An antibody Fv against a Deinococcus CheW domain protein

The target was a CheW domain protein from Deinococcus, possibly a single domain of a longer chain. The site was mostly strand, with a short helical stretch and neighbouring loops, and it mixed hydrophobic side chains with charged ones. All structures and binding effects here were model predictions, and experiments might show something different.

Target sequence: MAERLLLFRYKGEVLGLPAPLSREVIELDQVAPLPGSRGGLAGLVAASGQARPLLDLHRLAGLPRHQASLGLVAQVGEELLVFPMDEVVGNLTAEETLTTSEMISAPQDTGDYRLDFKVRVINPGVLSSTLQARLTPV

Starting Fv: VH: EVQLQQSGAELARPGASVKLSCKASGYTLTDHSIQWVKQRPGQGLEWIGAIDPYFDFTRYIQNFKGKATLTADKSSSTAYMQLSSLASEDSAVYYCARSRSLSSPRALEYWGQGTSVTVSS VL: DIVMTQSPASLSMAIGEKVTIRCITSTDVGNYLNWYQQKPGEPPKLLISEATKLAPGVPSRFSSSGYGTDFVFTIENMLSEDVADYYCLQYKNNRGTFGGGTKLEIK

Modelled complex:
């Protein structure tokens, strides 16, 4: 069964998240800083009526430092988290399952020869475990 | 194969509302955004806003906040734009458009035929 | 919102001449700029995306250059079929703004 990925762009990179985990898109107008926070988070943003953690993709996965204008709200484990992004690219149904054992993969071919980009696949389980291991309570 | 079929011309009175439709075929509506563009008679193009139907996420240029409301219906494969509080400056042709591909998500290649809205004077 | 300044507003050219149209943006839009052609009674047609990328089926006499705030669109060897209105569109930050347009006519 082909897996649907929600594709989004972050500083020229295309990232893919399993589409069912994606909940909403928000604008990142105001980001509340997290005093005493360590690794992985850039701050808090309002989403779905609550303050939600905004991820720091540079600190989590070594992606370029970048101040994105949008956020993708997604279910990761028990939490709603926000991925910074520049745009929604669209939905991709891969011919074969794109997976990774890493939190965020190196760029992979999509399996669709009509497309001229590669995708970094997000592993939500590894991401959830990484955040639980790294985070200090706010 | 990708086609955007827009609803027919609208005649409305000042202060009324109209709801324009844009029926998509040849693809799954939620895979791509739909953007809307205004063109008054003899005038240039004006970008209104866009909807990502998968999330119902909308965005508008400032002049159309409160004027235009974008929605989408997956079951009918149709995007909608409602224009409220119509005035003479809202008389125009309104286009819906979709990007060429996921590789060029903002390169609008597929355009509807346009819907003419006339607000009576 | 990003302000677009497109020039000239109109242009009369003879067949075979070079057409130059310019767009200047109020802020850096990178390569997030498209060029469109529109003939009377028709919807716009995409000519160039990502500032320089020629759309499929568009003749090579069309080209564009630029990055950031200053963009130039060129038609080499104008043909009668190129009579149209031309627009730039920036689309940075998921919001678009069209330039004011350029009406291209035969001299």
């Amino acid at each position: 069964m082909a897996e649907r990925l929600l594709l989004f762009r972050y500083k020229g990179e295309v990232l893919g998240l399993p589409a069912p985990l994606s909940r909403e898109v928000i604008e990142l107008d105001q980001v509340a800083p997290l005093p005493g926070s360590r690794g992985g988070l850039a701050g808090l943003v309002a989403a779905s009526g609550q303050a939600r953690p905004l991820l720091d993709l540079h600190r989590l996965a070594g992606l370029p430092r970048h101040q994105a204008s949008l956020g993708l709200v997604a279910q990761v484990g028990e939490e709603l988290l926000v991925f910074p992004m520049d745009e929604v690219v669209g939905n991709l149904t891969a011919e074969e399952t794109l997976t990774t054992s890493e939190m965020i993969s190196a760029p992979q071919d999509t399996g669709d020869y009509r497309l001229d980009f590669k995708v970094r696949v997000i592993n939500p389980g590894v991401l959830s475990s990484t955040l639980q291991a790294r985070l200090t309570p706010v | 194969e990708v086609q955007l079929q827009q609803s027919g011309a609208e005649l409305a009175r000042p202060g009324a509302s109209v709801k324009l439709s844009c029926k998509a075929s040849g693809y799954t509506l939620t895979d791509h955004s739909i953007q809307w563009v205004k063109q008054r008679p003899g005038q240039g193009l004006e970008w209104i806003g866009a909807i990502d139907p998968y999330f119902d996420f909308t965005r508008y240029i400032q002049n159309f906040k409160g004027k235009a409301t974008l929605t989408a219906d997956k079951s009918s494969s149709t995007a909608y734009m409602q224009l409220s509080s119509l005035a003479s400056e809202d008389s125009a042709v309104y286009y819906c458009a979709r990007s060429r591909s996921l590789s060029s998500p903002r390169a609008l290649e597929y355009w509807g035929q346009g819907t003419s809205v006339t607000v009576s004077s | 919102d990003i302000v677009m300044t497109q020039s000239p507003a109109s242009l009369s050219m003879a067949i075979g001449e070079k057409v130059t149209i310019r767009c200047i943006t109020s802020t850096d839009v990178g390569n997030y700029l498209n060029w469109y052609q529109q003939k009377p009674g028709e919807p716009p047609k995409l000519l160039i995306s990502e500032a320089t990328k020629l759309a499929p089926g568009v003749p090579s006499r069309f080209s564009s250059s630029g990055y950031g705030t200053d963009f130039v669109f060129t038609i080499e060897n104008m043909l009668s079929e190129d009579v149209a209105d031309y627009y730039c569109l920036q689309y940075k930050n998921n919001r678009g703004t069209f330039g004011g347009g350029t009406k291209l006519e035969i001299k």

Residues were numbered sequentially along each chain, not by an antibody numbering scheme. Each variant was made from the best design so far, the incumbent, and compared with it.

1. Heavy-chain D31L+L102I. D31, in CDR-H1, had formed a salt bridge with target R4, while L102, in CDR-H3, had rested against target V89, G90, L115 and F117. The predicted binding outlook was strongly negative. The model found no reliable placement for the variant, so there were no new contacts to interpret. Leucine removed a polar partner for the arginine, and isoleucine moved a branch closer to the loop backbone. Either could have been responsible, and the starting design remained the incumbent.

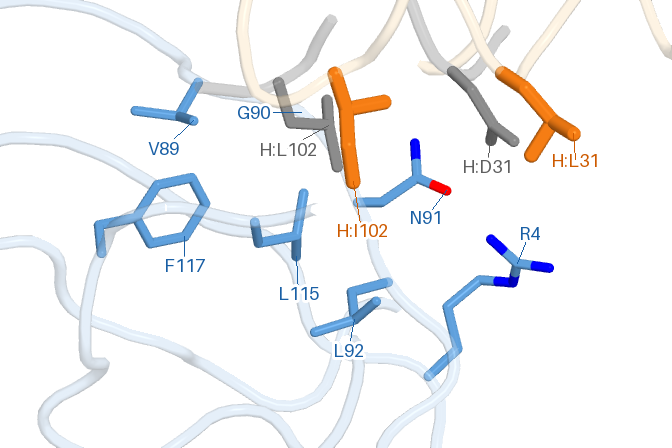
Heavy-chain D31L+L102I near target R4, V89, G90, L115 and F117, with old side chains gray, new ones orange and target residues blue. The close-ups each come from a single predicted structure, whose polar contacts are dashed; the text counts only contacts that most of the models share.

2. Heavy-chain F55L. This CDR-H2 phenylalanine had lain against target L6 and S22. The mutation was notable for a large predicted improvement in binding. L55 settled against target S22, R23 and E24. Heavy-chain D52, F57 and L102 gained contacts with target V88, L70 and L92, respectively, although heavy-chain S103 stopped packing against target F117. The smaller, more flexible side chain probably let the surrounding loops seat better. F55L was carried forward.

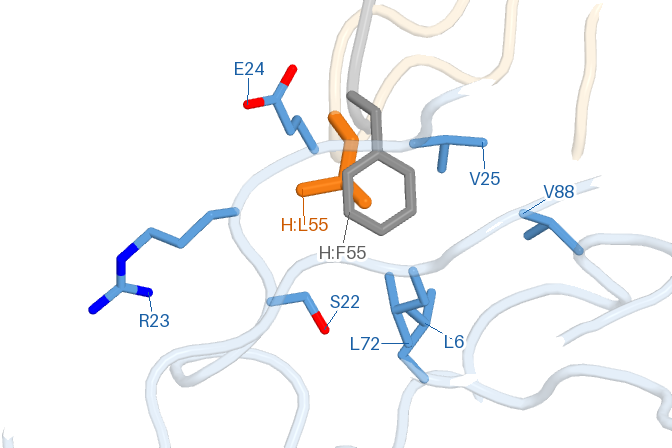
Heavy-chain F55L beside target L6, S22, R23 and E24.

3. Heavy-chain S104P. S104, in CDR-H3, had made no lasting contact with the target. The variant's predicted affinity decreased. P104 touched target R9, but heavy-chain L55 lost target E24 and heavy-chain L102 lost target L92. Light-chain E50 also came close to target D116, putting negative charges together. Proline restricts the backbone, and it may have reshaped the loop at a cost greater than the new contact repaid. It was dropped.

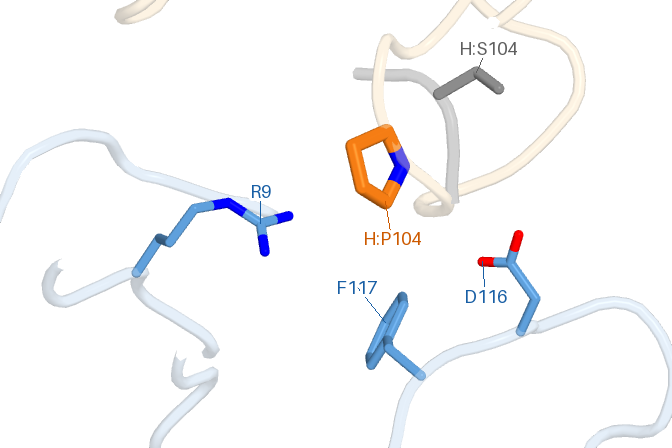
Heavy-chain S104P with target R9, D116 and F117.

4. Heavy-chain L29F+L55F. L29, in CDR-H1, had no persistent target contact, and L55 had touched target S22, R23 and E24. This binder was predicted to bind far more weakly than the incumbent. F29 made no lasting contact either, and F55 returned to target L6 and S22. The contacts from heavy-chain D52 to target V88 and heavy-chain F57 to target L70 disappeared, as did a backbone hydrogen bond between heavy-chain D31 and target N91. Undoing F55L probably explained much of the loss, though L29F was never tested alone. Neither mutation was kept.

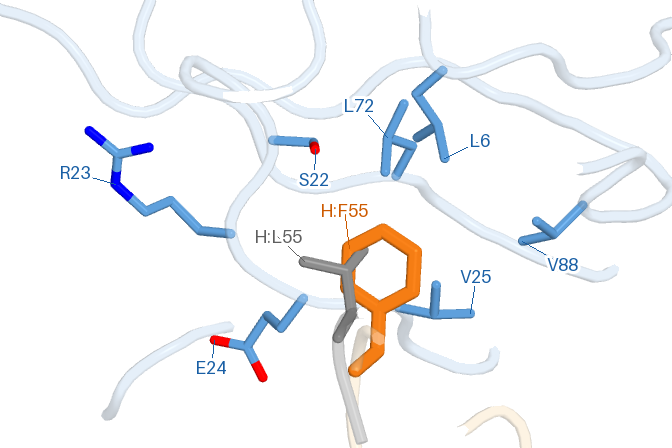
Heavy-chain L55F with target L6, S22, R23 and E24.

5. Heavy-chain E109M. E109, near the end of CDR-H3, had not steadily engaged the target. The modelled binding outlook was about neutral. M109 also stayed out of contact, so exchanging a charged side chain for a hydrophobic one made no evident difference in this background. The incumbent kept E109.

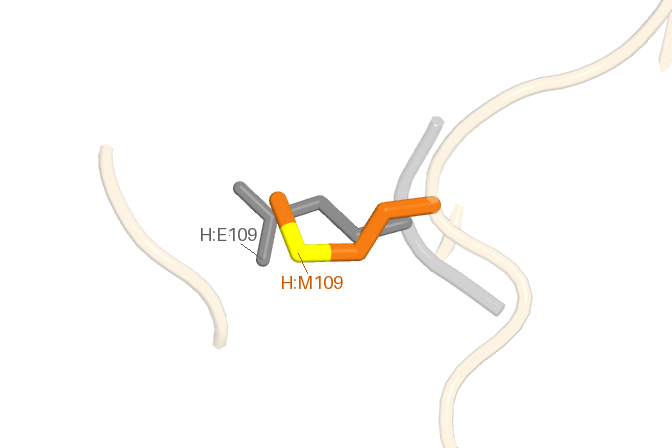
Heavy-chain E109M, with no target residue close enough to be drawn.

6. Heavy-chain D52F+E109D. D52, in CDR-H2, had sat against target V88, and E109 had no regular partner on the target. The pair was of interest because it improved predicted binding. F52 touched target L6 as well as V88, while D109 stayed clear. Heavy-chain S101 hydrogen-bonded to target E87 and the V88 backbone, and heavy-chain L102 formed a backbone hydrogen bond with V88. In exchange, heavy-chain T30 and D31 lost their hydrogen bonds to target N91, and L102 left target V89. A phenyl ring plausibly suited this hydrophobic patch better than a carboxylate, but the effects of the two mutations were not separated. Both were carried forward.

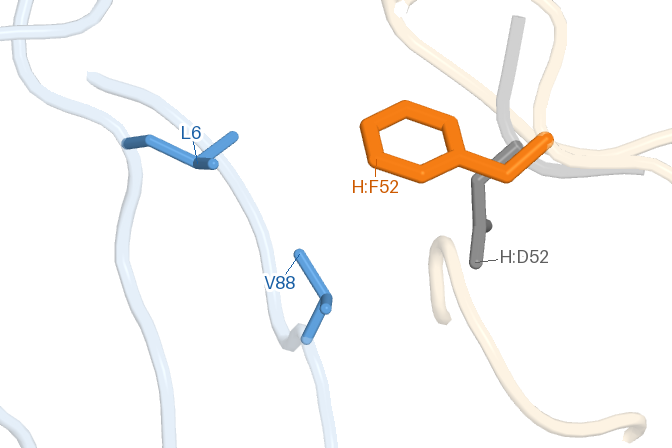
Heavy-chain D52F beside target L6 and V88.

7. Heavy-chain D31K + light-chain R95Y. D31 had formed a salt bridge with target R4 and touched target N91, while R95, in CDR-L3, had paired with target E27. The variant's computed affinity fell sharply. Its position on the target was too uncertain to assign contacts. Lysine would put a positive charge near R4, and tyrosine would leave E27 without its opposite charge. Disrupting both salt bridges was a plausible cause, though the share of each was unknown. The pair was discarded.

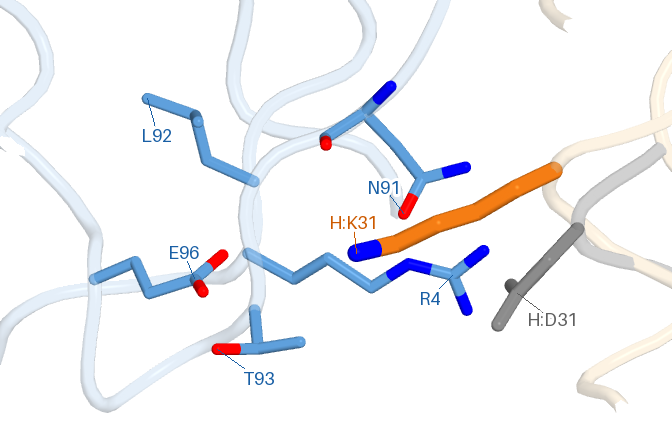
Heavy-chain D31K near target R4 and N91, with the variant laid onto the earlier design's pose.

8. Light-chain G96A. This CDR-L3 glycine had made no sustained target contact. In the model, the variant bound more weakly than the incumbent. A96 remained out of contact, and heavy-chain D31 gained a hydrogen bond to target N91, so the contacts did not explain the decline. The loop may have needed a backbone conformation that glycine adopts more easily. G96 was retained.

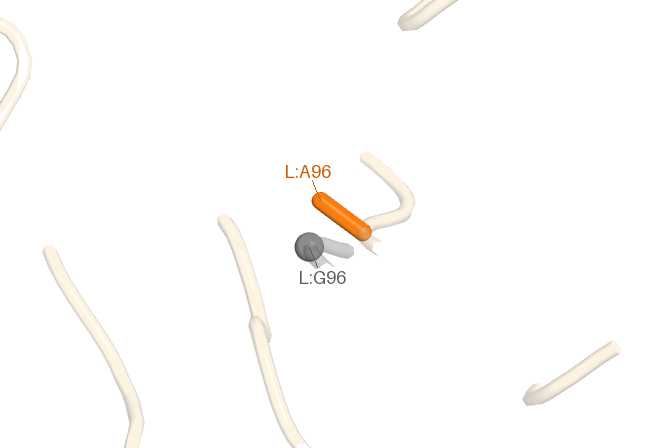
Light-chain G96A, with no target residue within drawing range.

9. Heavy-chain F52L + light-chain E50V. F52 had covered target L6 and V88, and E50, in CDR-L2, had sat near the like-charged target D116. The predicted outlook for binding was negative. L52 reached only V88, heavy-chain Y54 lost target A19, and V50 had no steady contact. Any relief of charge repulsion may have been outweighed by poorer coverage of the hydrophobic patch, although neither mutation was tested alone. The incumbent stood.

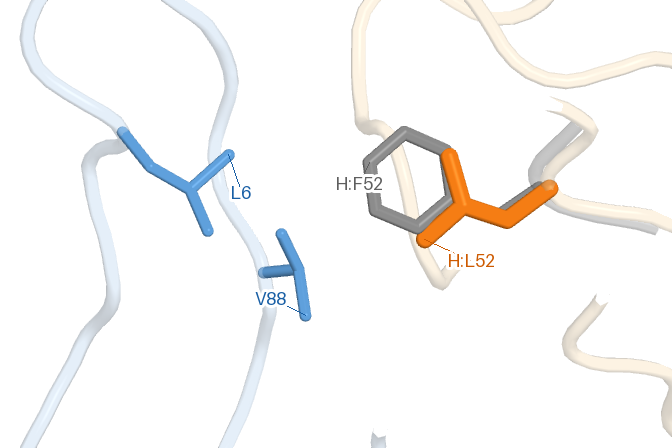
Heavy-chain F52L with target L6 and V88.

10. Heavy-chain S103P. S103, in CDR-H3, had nestled against target V88 and hydrogen-bonded to its backbone. The mutation stood out for severely impairing predicted binding. The binder shifted, and P103 only grazed target R9, D116 and F117. The hydrogen bonds from heavy-chain S101 and L102 to target E87 and V88 were lost. Heavy-chain T30 and D31 regained target N91, and heavy-chain F52 reached target G90. Proline has neither a hydroxyl nor a backbone NH, so it probably could not support the loop's hydrogen bonding. It was not kept.

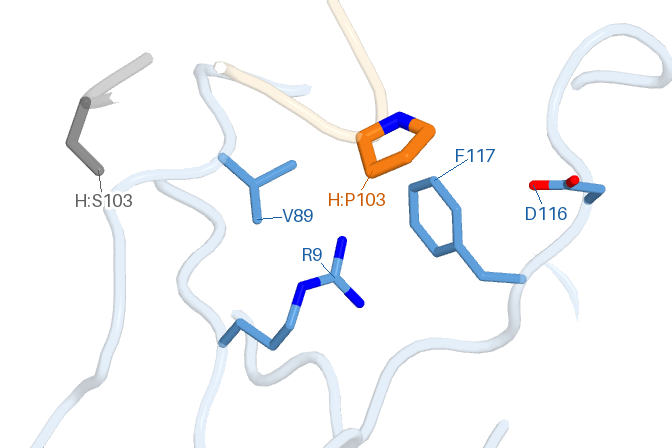
Heavy-chain S103P near target R9, D116 and F117, with the old binder laid onto the new pose.

11. Heavy-chain S103Q. The serine replaced was again the one bonded to the backbone of target V88. Predicted affinity decreased, though less than with proline. Q103 lay against target R114 and L115, and heavy-chain L102 gained target L7, V89 and N91, but the same S101 and L102 hydrogen bonds were lost. Glutamine can donate hydrogen bonds, so its length was the likelier problem. Together, the two variants suggested that this position suited a small polar residue, and S103 stayed.

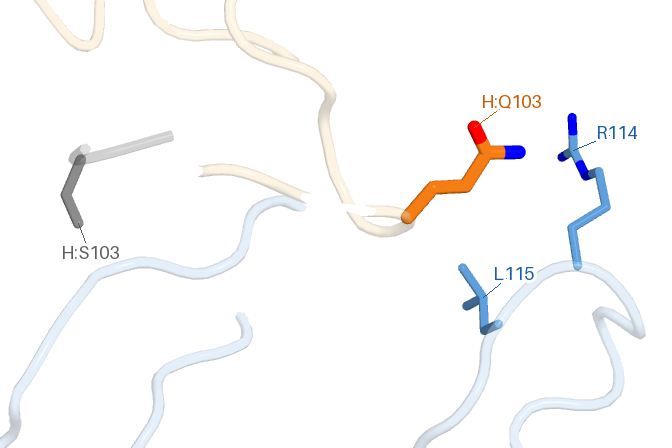
Heavy-chain S103Q near target R114 and L115, with the old binder laid onto the new pose.

12. Heavy-chain D109M. D109 had no stable contact with the target. This binder was predicted to bind more strongly than the incumbent. M109 made no steady contact either, but the pose shifted. Heavy-chain T30 hydrogen-bonded to target R4, and both T30 and heavy-chain D31 bonded to target N91 through the backbone. Heavy-chain S101 and L102 gave up their hydrogen bonds to target E87 and V88, which therefore seemed dispensable in this pose. The effect was presumably indirect, perhaps through the shape of CDR-H3. Methionine had been neutral in variant 5, but there it replaced glutamate in a binder lacking F52. D109M was carried forward.

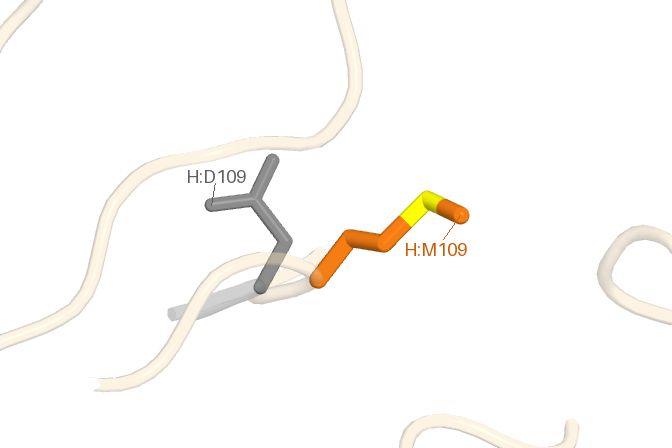
Heavy-chain D109M, with no target residue near enough to be shown.

13. Heavy-chain L102P. L102 had packed among target V89, G90, L92, L115 and F117. The computed binding outlook was strongly negative. P102 lost that packing and made only a backbone hydrogen bond with target N91. Heavy-chain T30 lost target R4, heavy-chain D31 lost N91, and light-chain E50 again approached target D116. A new salt bridge from heavy-chain R59 to target E27 and a hydrogen bond from light-chain N94 to the target V88 backbone did not compensate. Proline was probably too short and rigid to fill the hydrophobic cluster, and L102 was retained.

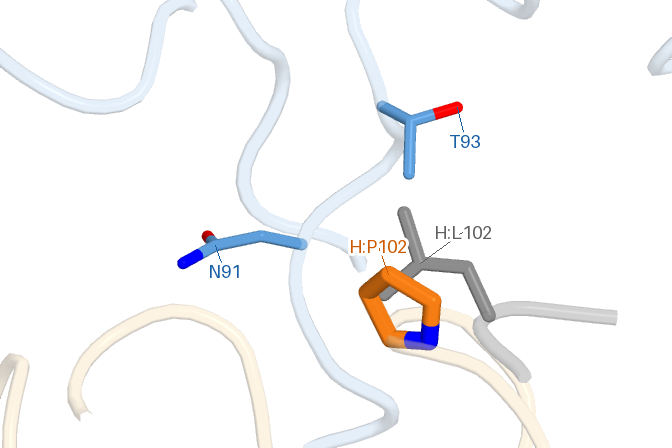
Heavy-chain L102P near target N91 and T93, with the old binder laid onto the new pose.

14. Heavy-chain F52N+L55F. F52 had touched target V88 and G90, and L55 had touched target L6, S22 and R23. The combination was noteworthy for a large predicted loss of binding. The binder moved, and N52 only brushed V88, while F55 spread further onto target E24, V25 and L72. Heavy-chain F57 and R59 engaged target E27, and heavy-chain S101 bonded to target E87, but heavy-chain T30 and D31 lost their hydrogen bonds to target R4 and N91. As in variant 4, the ring at position 55 may have kept neighbouring residues from seating well, and asparagine was probably a poor match for valine. Their effects could not be separated, and both were dropped.

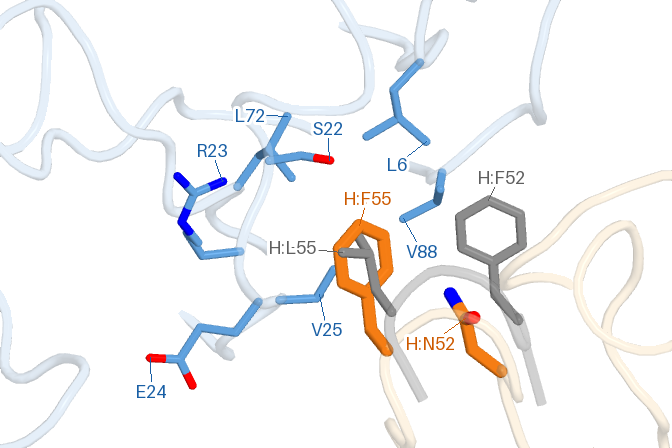
Heavy-chain F52N+L55F with target L6, S22, R23, E24, V25, L72 and V88.

15. Heavy-chain D31N. D31 had formed a salt bridge with target R4, and had both touched target N91 and bonded to its backbone. The variant's predicted affinity was roughly maintained. N31 kept the N91 contacts and hydrogen-bonded to target R4 and T93, while heavy-chain Y54 lost target L6. A neutral amide of similar shape apparently could stand in for the charge. With no clear gain, the incumbent kept D31.

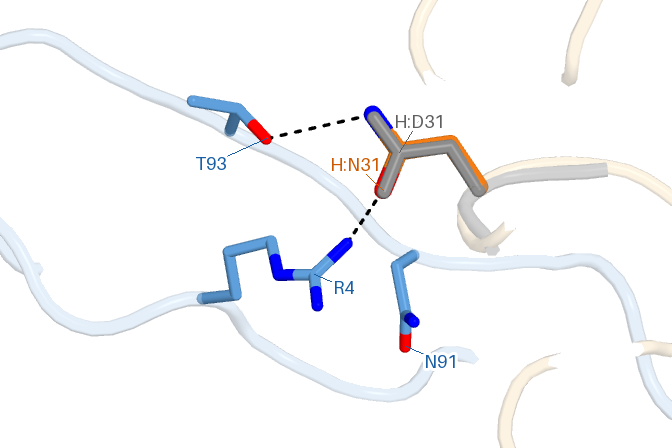
Heavy-chain D31N with target R4, N91 and T93.

The best design overall was variant 12, which differed from the start by heavy-chain D52F+F55L+E109M. It was predicted to bind far better than the starting Fv, and its interface was modelled with confidence.

Final Fv: VH: EVQLQQSGAELARPGASVKLSCKASGYTLTDHSIQWVKQRPGQGLEWIGAIFPYLDFTRYIQNFKGKATLTADKSSSTAYMQLSSLASEDSAVYYCARSRSLSSPRALMYWGQGTSVTVSS VL: DIVMTQSPASLSMAIGEKVTIRCITSTDVGNYLNWYQQKPGEPPKLLISEATKLAPGVPSRFSSSGYGTDFVFTIENMLSEDVADYYCLQYKNNRGTFGGGTKLEIK

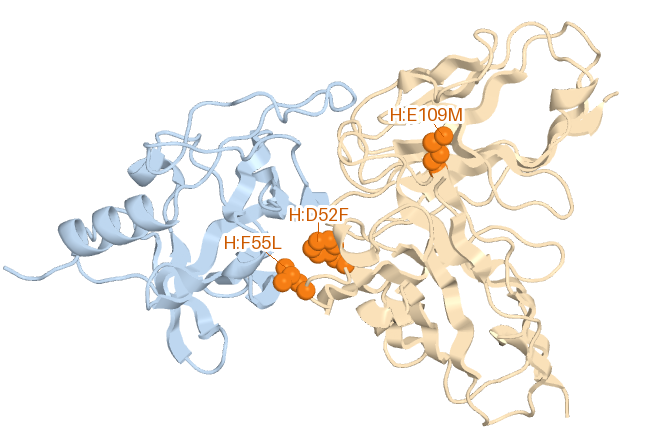
The whole final complex, with the target pale blue, the binder pale orange and side chains that differ from the start shown as orange spheres.

The predictions favored a hydrophobic core built from heavy-chain residues. L102 filled the cluster of target V89, G90, L92, L115 and F117. At position 55, leucine was preferred to phenylalanine beside target L6, S22 and R23. An aromatic ring at position 52 appeared to suit target V88 and G90, though it was only ever changed alongside another residue. Y54 and F57, never varied, extended the packing to target A19, V25 and L70.

Around that core, the predictions favored matched polar partners. Heavy-chain position 103 did best with a small serine, which in the final pose bonded to target D116. Heavy-chain T30 and either aspartate or asparagine at position 31 engaged target R4 and N91. Salt bridges joined heavy-chain R106 to target E87 and light-chain R95 to target E27, although their individual value was not established. Away from the contact surface, glycine was preferred to alanine at light-chain 96, and methionine to aspartate at heavy-chain 109.

The predictions argued against proline at heavy-chain 102, 103 or 104, glutamine at 103 and phenylalanine at 55. Leucine or lysine at heavy-chain 31 also looked risky, though each was seen only in a double mutant. Extra contacts at a mutated residue were a poor guide when they came at the expense of the fit elsewhere.